The starting design is a 120-residue nanobody against CysJ, the sulfite reductase flavoprotein alpha-component of Buchnera aphidicola. Its CDR3 lies along the target's strands and neighbouring loops, with framework residues supplying much of the remaining contact.

Target: YKPAVATVLLNQKITGRNSTKDVHHIELDITNSNIVYTPGDALGVWYQNSSQLIKQILKLLSIRISDKVKVKDKIITIFEALKKNFELTTNTKHIIQKYTDVTQNKFLKKIISDNKKLNNYVKKTPLLKMIYDHPKKLSSQQLISILRPLKPRLYSISSSQSEMNDEVHITVGVVKKQISGTIHLGGSSSYLSQFLKIDDSVKIFVEEKSNFRLP

Starting binder: QVQLVESGGGMVQPGGSLRLSCAASGFTFSDLNMAWVRRAPGKGPEWVSDISGSGDSTSYADSVKGRFTISRDNAKNTLYLQMNSLKPEDTALYYCVKEYVESGEPYMSWGQGTQVTVSS

Predicted starting complex, target first:
């Protein structure tokens, strides 16, 4: 897929003030993008992680925000790498295993040695909580070795290009999870709903309905 | 393939009733929250009502409370919207919407919509 850049025209909450749901309607300008879509296609969106989340993680791991890392063939700051290249919210058995190997944490070693404990830990422990509970000084390169690459998220297109040639519209539900009394926001949905403003640029692609849907 | 097919729209006089249906396929219907969203002519979308996967929890926009009832039949994979005491302001294209959570990020999938027109 070749990514394109779209400009935000509208970001509007469409659920009422009394609703427990927080859903946004987003309109994107694609005039100069060469984007073509048909009914049933999906829009892929590359989101960015919040500066606040990045700073929390780096502080807990004693990593300076300006430290450099190699990502593919580029040398960039760890801050930039985490903003655009890696998933920072979801925890997995694989991530827990790698964090344990790198940190040699005694508590986590016990968790990963017992499948029942590991299954339960994965369910209740987001990535930030694991790092908060078990901080350790790491190098920037060690951190990115633990993390999973950022995956674009797919959203159903709610517009027709035959009627709105210059625009693509999507609907985004804001993900909020309460774990141990703390609200955790989803990466893509919070980016699209809360941080993306009118006139901002967003990186997108079209997933044709004849293709397999991406996870 | 996720498919959402709305039906039951039409023309009705003010004060009348309609029942919308949405046939769902391509996913485990009972696991997912469902919603109705409408677009009136010249306006953006409005979130009308939603219902939890089990059917235990529902919510409504203030503009339709007391007049509309959302329900689901998980054995038939069908979502419903009963619309009573219809007003000209309810004229809109009504969409069935599913919420899909993957890796903590929901997708929203829309049906094609069914037209409701309330006029004398």
């Amino acid at each position: 897929y070749k990514p394109a850049v779209a400009t935000v025209l509208l970001n509007q909450k469409i659920t009422g003030r009394n609703s427990t749901k927080d859903v946004h309607h987003i309109e994107l300008d694609i005039t100069n993008s060469n984007i073509v879509y048909t009914p049933g296609d999906a829009l892929g969106v590359w989101y960015q992680n919040s500066s606040q989340l990045i700073k929390q993680i780096l502080k807990l791991l004693s990593i300076r925000i300006s430290d450099k890392v190699k990502v593919k063939d580029k040398i960039i700051t760890i801050f930039e790498a985490l903003k655009k290249n890696f998933e920072l919210t979801t925890n997995t058995k694989h991530i827990i295993q790698k964090y344990t190997d790198v940190t040699q944490n005694k508590f986590l070693k016990k968790i990963i040695s017992d499948n029942k404990k590991l299954n339960n830990y994965v369910k209740k422990t987001p990535l930030l909580k694991m790092i908060y509970d078990h901080p350790k000084k790491l190098s920037s390169q060690q951190l990115i070795s633990i993390l999973r690459p950022l995956k674009p998220r797919l959203y159903s297109i709610s517009s027709s290009q035959s009627e709105m040639n210059d625009e693509v519209h999507i609907t985004v539900g804001v993900v909020k999870k309460q774990i141990s009394g703390t609200i955790h926001l989803g990466g893509s949905s919070s980016y699209l709903s809360q941080f993306l403003k009118i006139d901002d640029s967003v990186k997108i692609f079209v997933e044709e309905k004849s293709n397999f849907r991406l996870p | 393939q996720v498919q959402l097919v709305e039906s039951g729209g039409g023309m009705v006089q003010p004060g009348g009733s309609l029942r919308l249906s949405c046939a769902a396929s391509g996913f485990t219907f009972s696991d997912l929250n469902m919603a109705w969203v409408r677009r009136a002519p010249g306006k953006g979308p409005e979130w009308v009502s939603d219902i939890s996967g089990s059917g235990d929890s529902t919510s409504y926009a203030d503009s339709v409370k007391g007049r509309f009832t959302i329900s689901r039949d998980n054995a038939k994979n069908t979502l419903y919207l009963q619309m009573n005491s219809l007003k000209p302001e309810d004229t809109a294209l009504y969409y069935c919407v599913k919420e899909y959570v993957e890796s903590g990020e929901p997708y929203m999938s829309w049906g094609q919509g069914t037209q409701v027109t309330v006029s004398s």

Numbering runs sequentially along each chain, without an antibody scheme. The binder's P45 and W47 rest against target I14, its E99 pairs with target K21, and its M108 and W110 cover target T171. Every structure and binding outcome here is computed; none is measured.

## M108W

For M108W, the model expects binding to fall. The binder's M108 lies against target T171 and hydrogen-bonds through its backbone to target S156. With tryptophan, the binder cannot be placed reliably, perhaps because the double ring is too bulky. The start remains the running best.

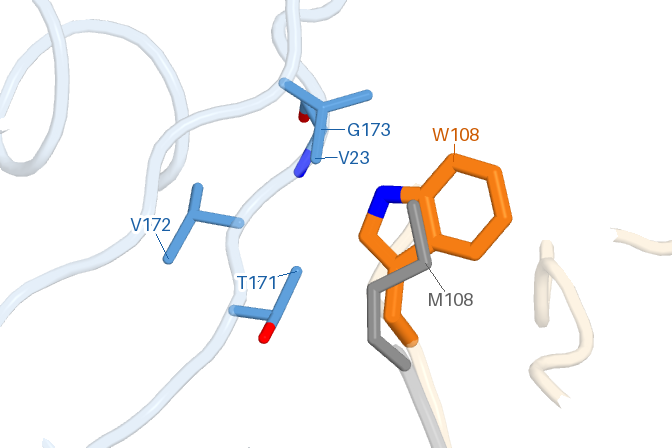
M108W beside target V23, T171, V172 and G173, with the old side chain gray, the new one orange and target residues blue. The close-ups each come from a single predicted structure, whose polar contacts are dashed; the text counts only contacts that most of the models share.

## E105D

Versus the running best, the E105D variant is probably an equally good binder. The binder's E105 hydrogen-bonds to the backbone of target G187, S188 and S189, and the shorter aspartate loses those bonds. The binder shifts, however, and its Y107 gains contacts with target S156 and L214, which may compensate. The edit is not kept.

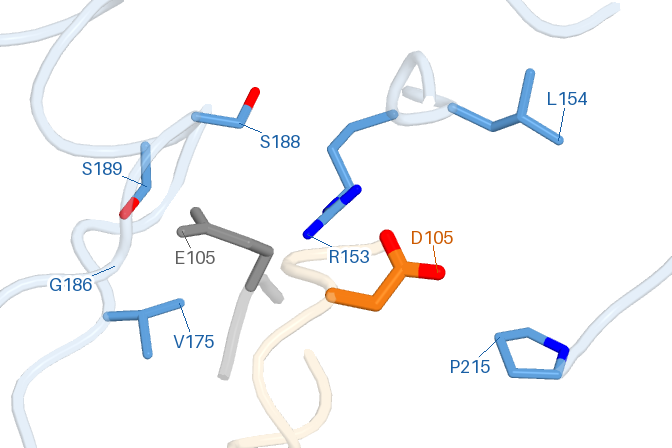
E105D with target R153, L154, S188 and S189.

## M108D

With M108D, the binder is predicted to hold the target less firmly, so methionine stays. No trustworthy binding arrangement emerges. A plausible reason is that aspartate removes nonpolar contact with target T171 and brings a charge that is costly to bury.

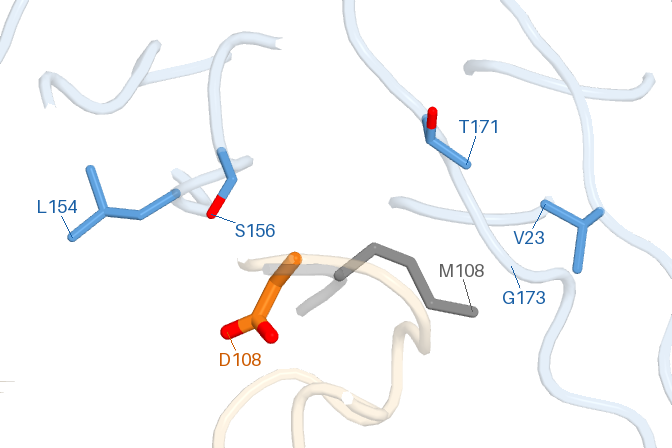
M108D near target V23, S156, T171 and G173.

## M108F

For M108F, the model expects binding to rise sharply. The binder's F108 retains contact with target T171 and a backbone hydrogen bond to S156, and also reaches target V23 and G173. A single flat ring seems to fill this patch better than methionine, without tryptophan's bulk or aspartate's charge. This becomes the running best.

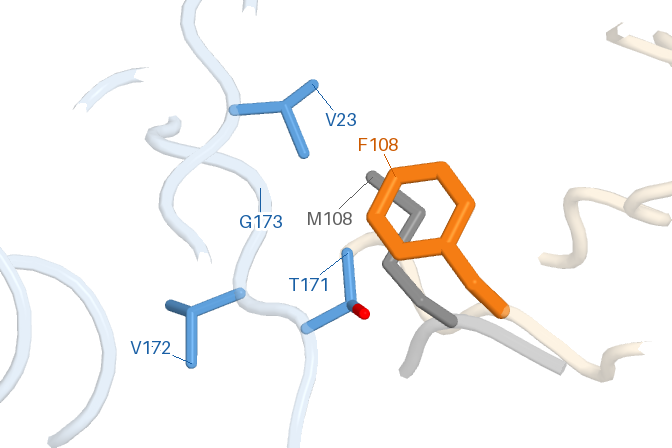
M108F beside target V23, T171, V172 and G173.

## E105L

The E105L variant probably binds about as well as the running best. In this background the binder's E105 only grazes target R153, S188 and S189, so there may be little to lose. Leucine settles against target V175 instead, while contacts elsewhere come and go. Glutamate stays.

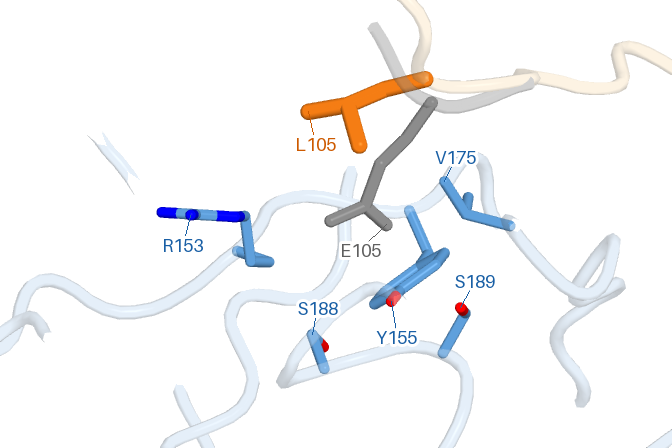
E105L among target R153, Y155, V175, S188 and S189.

## V101F

With V101F, the modelled binder holds the target about as firmly. Neither valine nor phenylalanine makes lasting contact from this CDR3 position, so the larger ring apparently has nothing to work with. The edit is dropped.

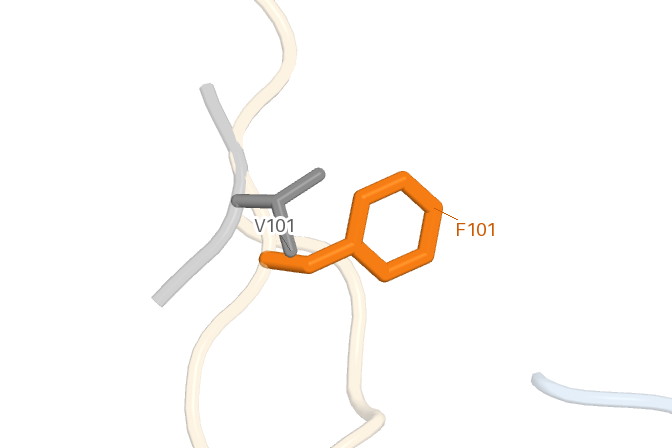
V101F, with no target residue close enough to draw.

## N33D+D50E

For N33D+D50E, predicted binding rises. In the binder's CDR1, N33 only brushes target K21, whereas D33 forms a salt bridge with it. In CDR2, D50 lies against that same lysine, while the longer E50 reaches target S19 and T20 and hydrogen-bonds to both.

The acids appear to share out this polar loop, one taking the charge and the other the hydroxyls, though neither edit is tested alone. Both carry forward.

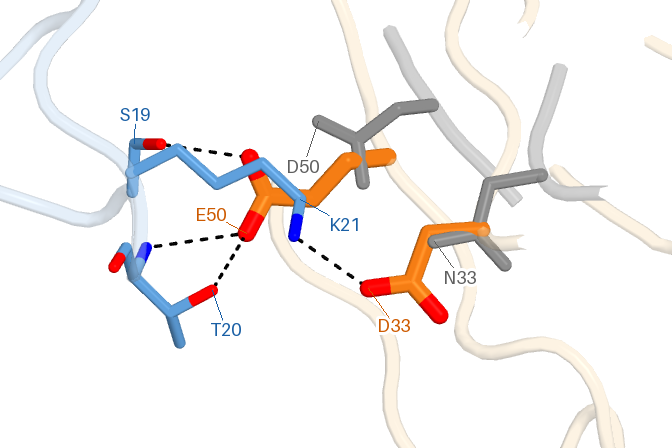
N33D+D50E beside target S19, T20 and K21.

## Y100F+G104V

Against the running best, Y100F+G104V is probably an even match. Binder position 100 loses its contact with target P215, while V104 gains one with target G186 that glycine lacks. These CDR3 changes may offset each other, and neither is kept.

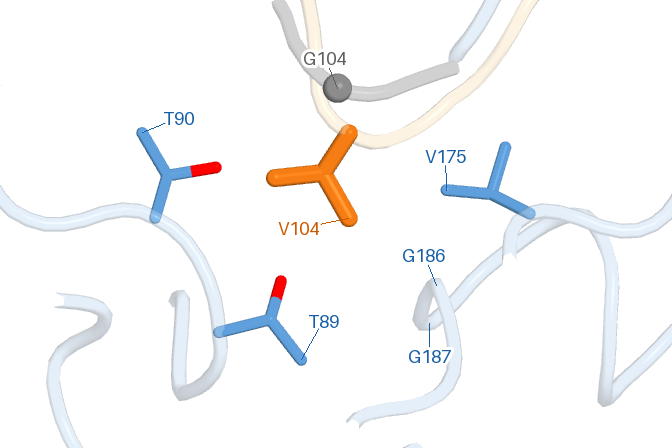
G104V near target T90, V175, G186 and G187.

## L32H+E102M

With L32H+E102M, the predicted hold on the target is essentially unchanged. Binder position 32, in CDR1, makes no stable contact as leucine or histidine, and methionine gives up only E102's faint touch on target P215. Both positions seem peripheral here, and the running best stands.

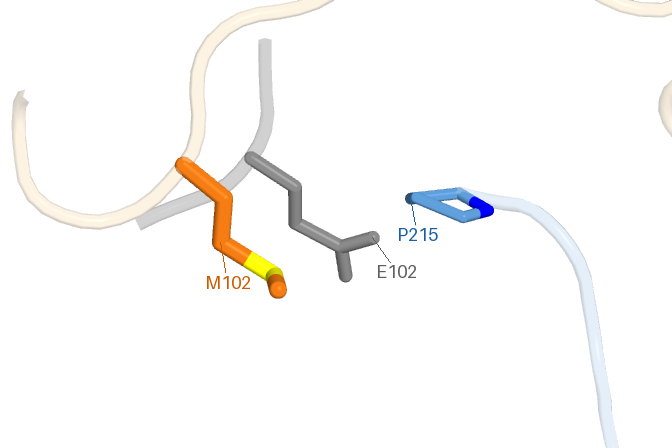
E102M near target P215.

## L32Q+K98G

For L32Q+K98G, the model expects binding to hold. The binder's Q32 just reaches target P215, while glycine removes K98's similarly light contact there. Elsewhere, binder E105 gains a salt bridge to target R153 but loses its hydrogen bond to G187, possibly an even trade. The pair is set aside.

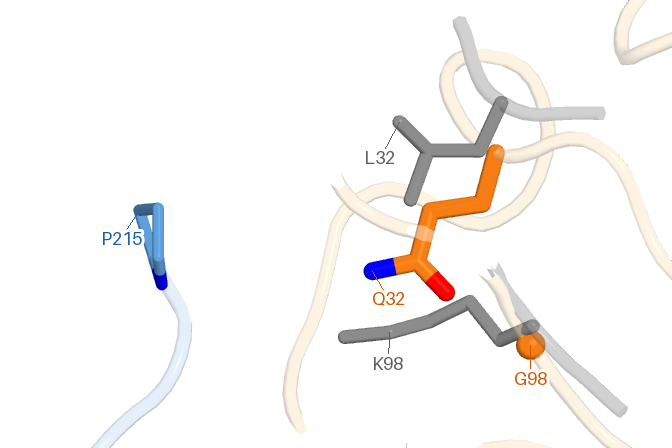
L32Q+K98G near target P215.

## L32Y+P106G

Versus the running best, the L32Y+P106G variant is probably a much stronger binder. The binder's P106 leans on target G173 and V175, whereas G106 forms a backbone-to-backbone hydrogen bond with G173. Glycine has the amide hydrogen and flexibility that proline lacks, which may let CDR3 fit more closely along the strand. Next door, binder E105 gains a salt bridge to target R153.

Binder Y32, like the leucine it replaces, makes no consistent contact. That points toward P106G, but no variant separates the edits. Both enter the running best.

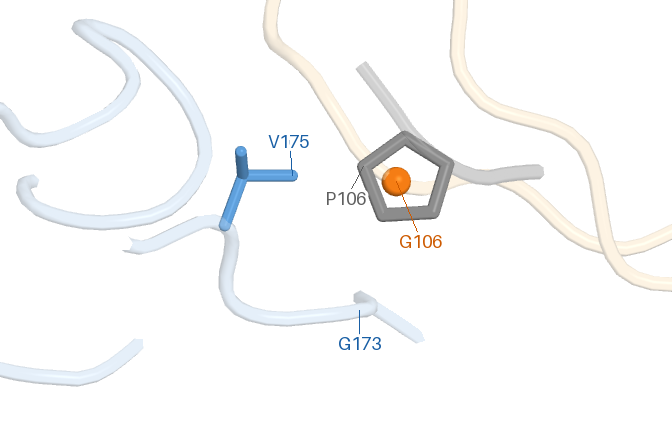
P106G beside target G173 and V175.

## S103L+Y107D

With S103L+Y107D, the binder is expected to hold the target less firmly. Its Y107 spreads across target R153, L154 and Y155. Aspartate keeps only Y155 of these, though it adds hydrogen bonds to target S156. Binder L103 loses serine's slight contact with target T90 and R153. The missing aromatic surface may outweigh the new bonds, but either edit could contribute. Neither is kept.

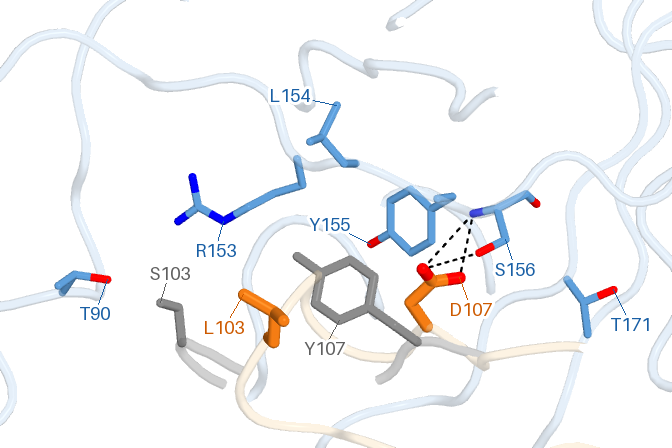
S103L+Y107D with target T90, R153, L154, Y155 and S156.

## G104F+S109V

For G104F+S109V, computed binding stays about level. The binder's G104 and S109 only skim the target, whereas F104 reaches target P126 and K177, and V109 sits against target L214. The contacts do not explain why this brings no gain. The running best is unchanged.

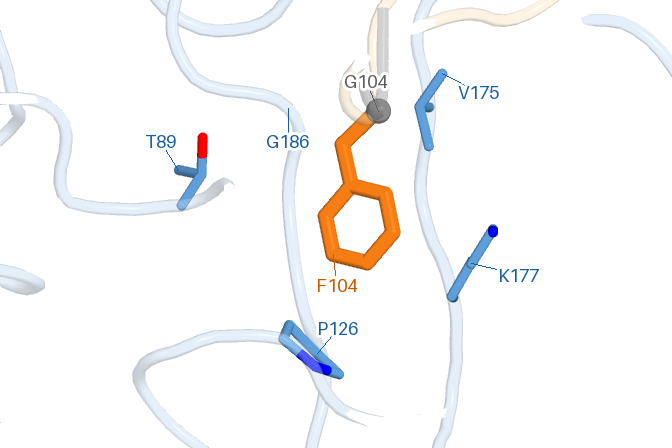
G104F near target P126, V175, K177 and G186.

## E105W+S109N

Versus the running best, the E105W+S109N variant is probably a far weaker binder. By now the binder's E105 pairs with target R153 and hydrogen-bonds to the backbone of G187, S188 and S189, a helical stretch well suited to a carboxylate. Tryptophan gives these bonds up and lies along target R153, L154 and Y155, bonding to the L154 backbone.

Binder position 109 stays in marginal contact with target S156 and L214, so E105W is the likelier cause, although it is not isolated. Aspartate and leucine are tolerated at 105 in earlier backgrounds, so the cost may reflect glutamate's fuller engagement here, tryptophan's bulk, or both. The pair is dropped.

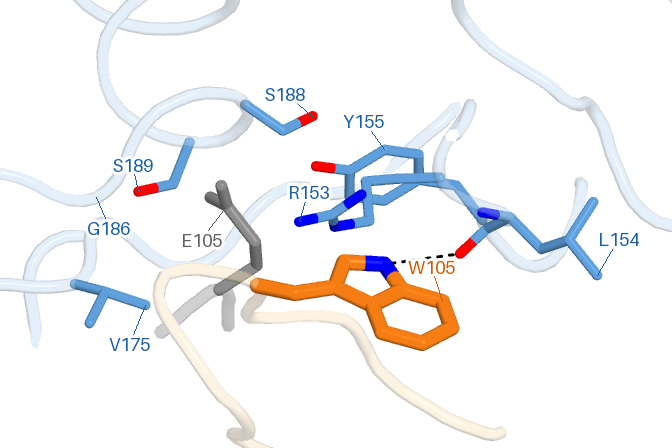
E105W among target R153, L154, Y155, S188 and S189.

## What this target wants

The best design overall is L32Y+N33D+D50E+P106G+M108F, predicted to bind far better than the start, with a confidently modelled interface.

Final binder: QVQLVESGGGMVQPGGSLRLSCAASGFTFSDYDMAWVRRAPGKGPEWVSEISGSGDSTSYADSVKGRFTISRDNAKNTLYLQMNSLKPEDTALYYCVKEYVESGEGYFSWGQGTQVTVSS

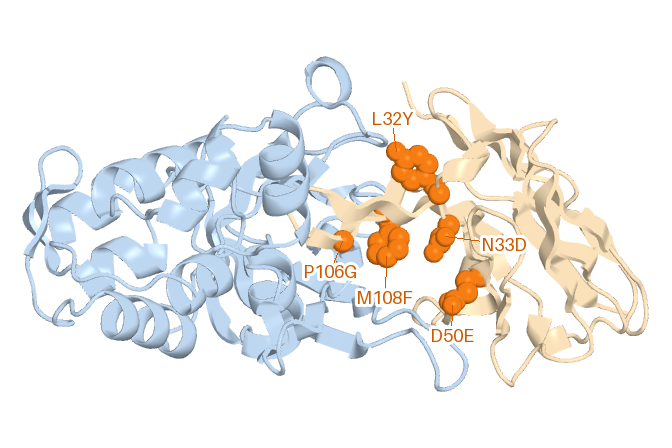
The final complex, with the target pale blue, the binder pale orange and side chains that differ from the start as orange spheres.

The predictions favor a CDR3 fitted closely to the target's strands. The clearest preference is phenylalanine at binder position 108, over target V23 and T171 to G173. Paired edits also support binder G106 for backbone bonding to target G173, an aromatic Y107 across target R153 to Y155, and E105 between target R153 and the G187 to S189 backbone.

At the target's S19 to K21 loop, they favor acids: binder D33 and E99 for the lysine, and E50 for the hydroxyls. The binder's framework P45, W47 and W110 supply nonpolar contact, though no variant tests them.

The predictions argue against tryptophan or aspartate at binder position 108 and, less directly, against aspartate at 107 or tryptophan at 105. Variants with larger hydrophobic side chains at 101, 104 or 109 bring no predicted benefit.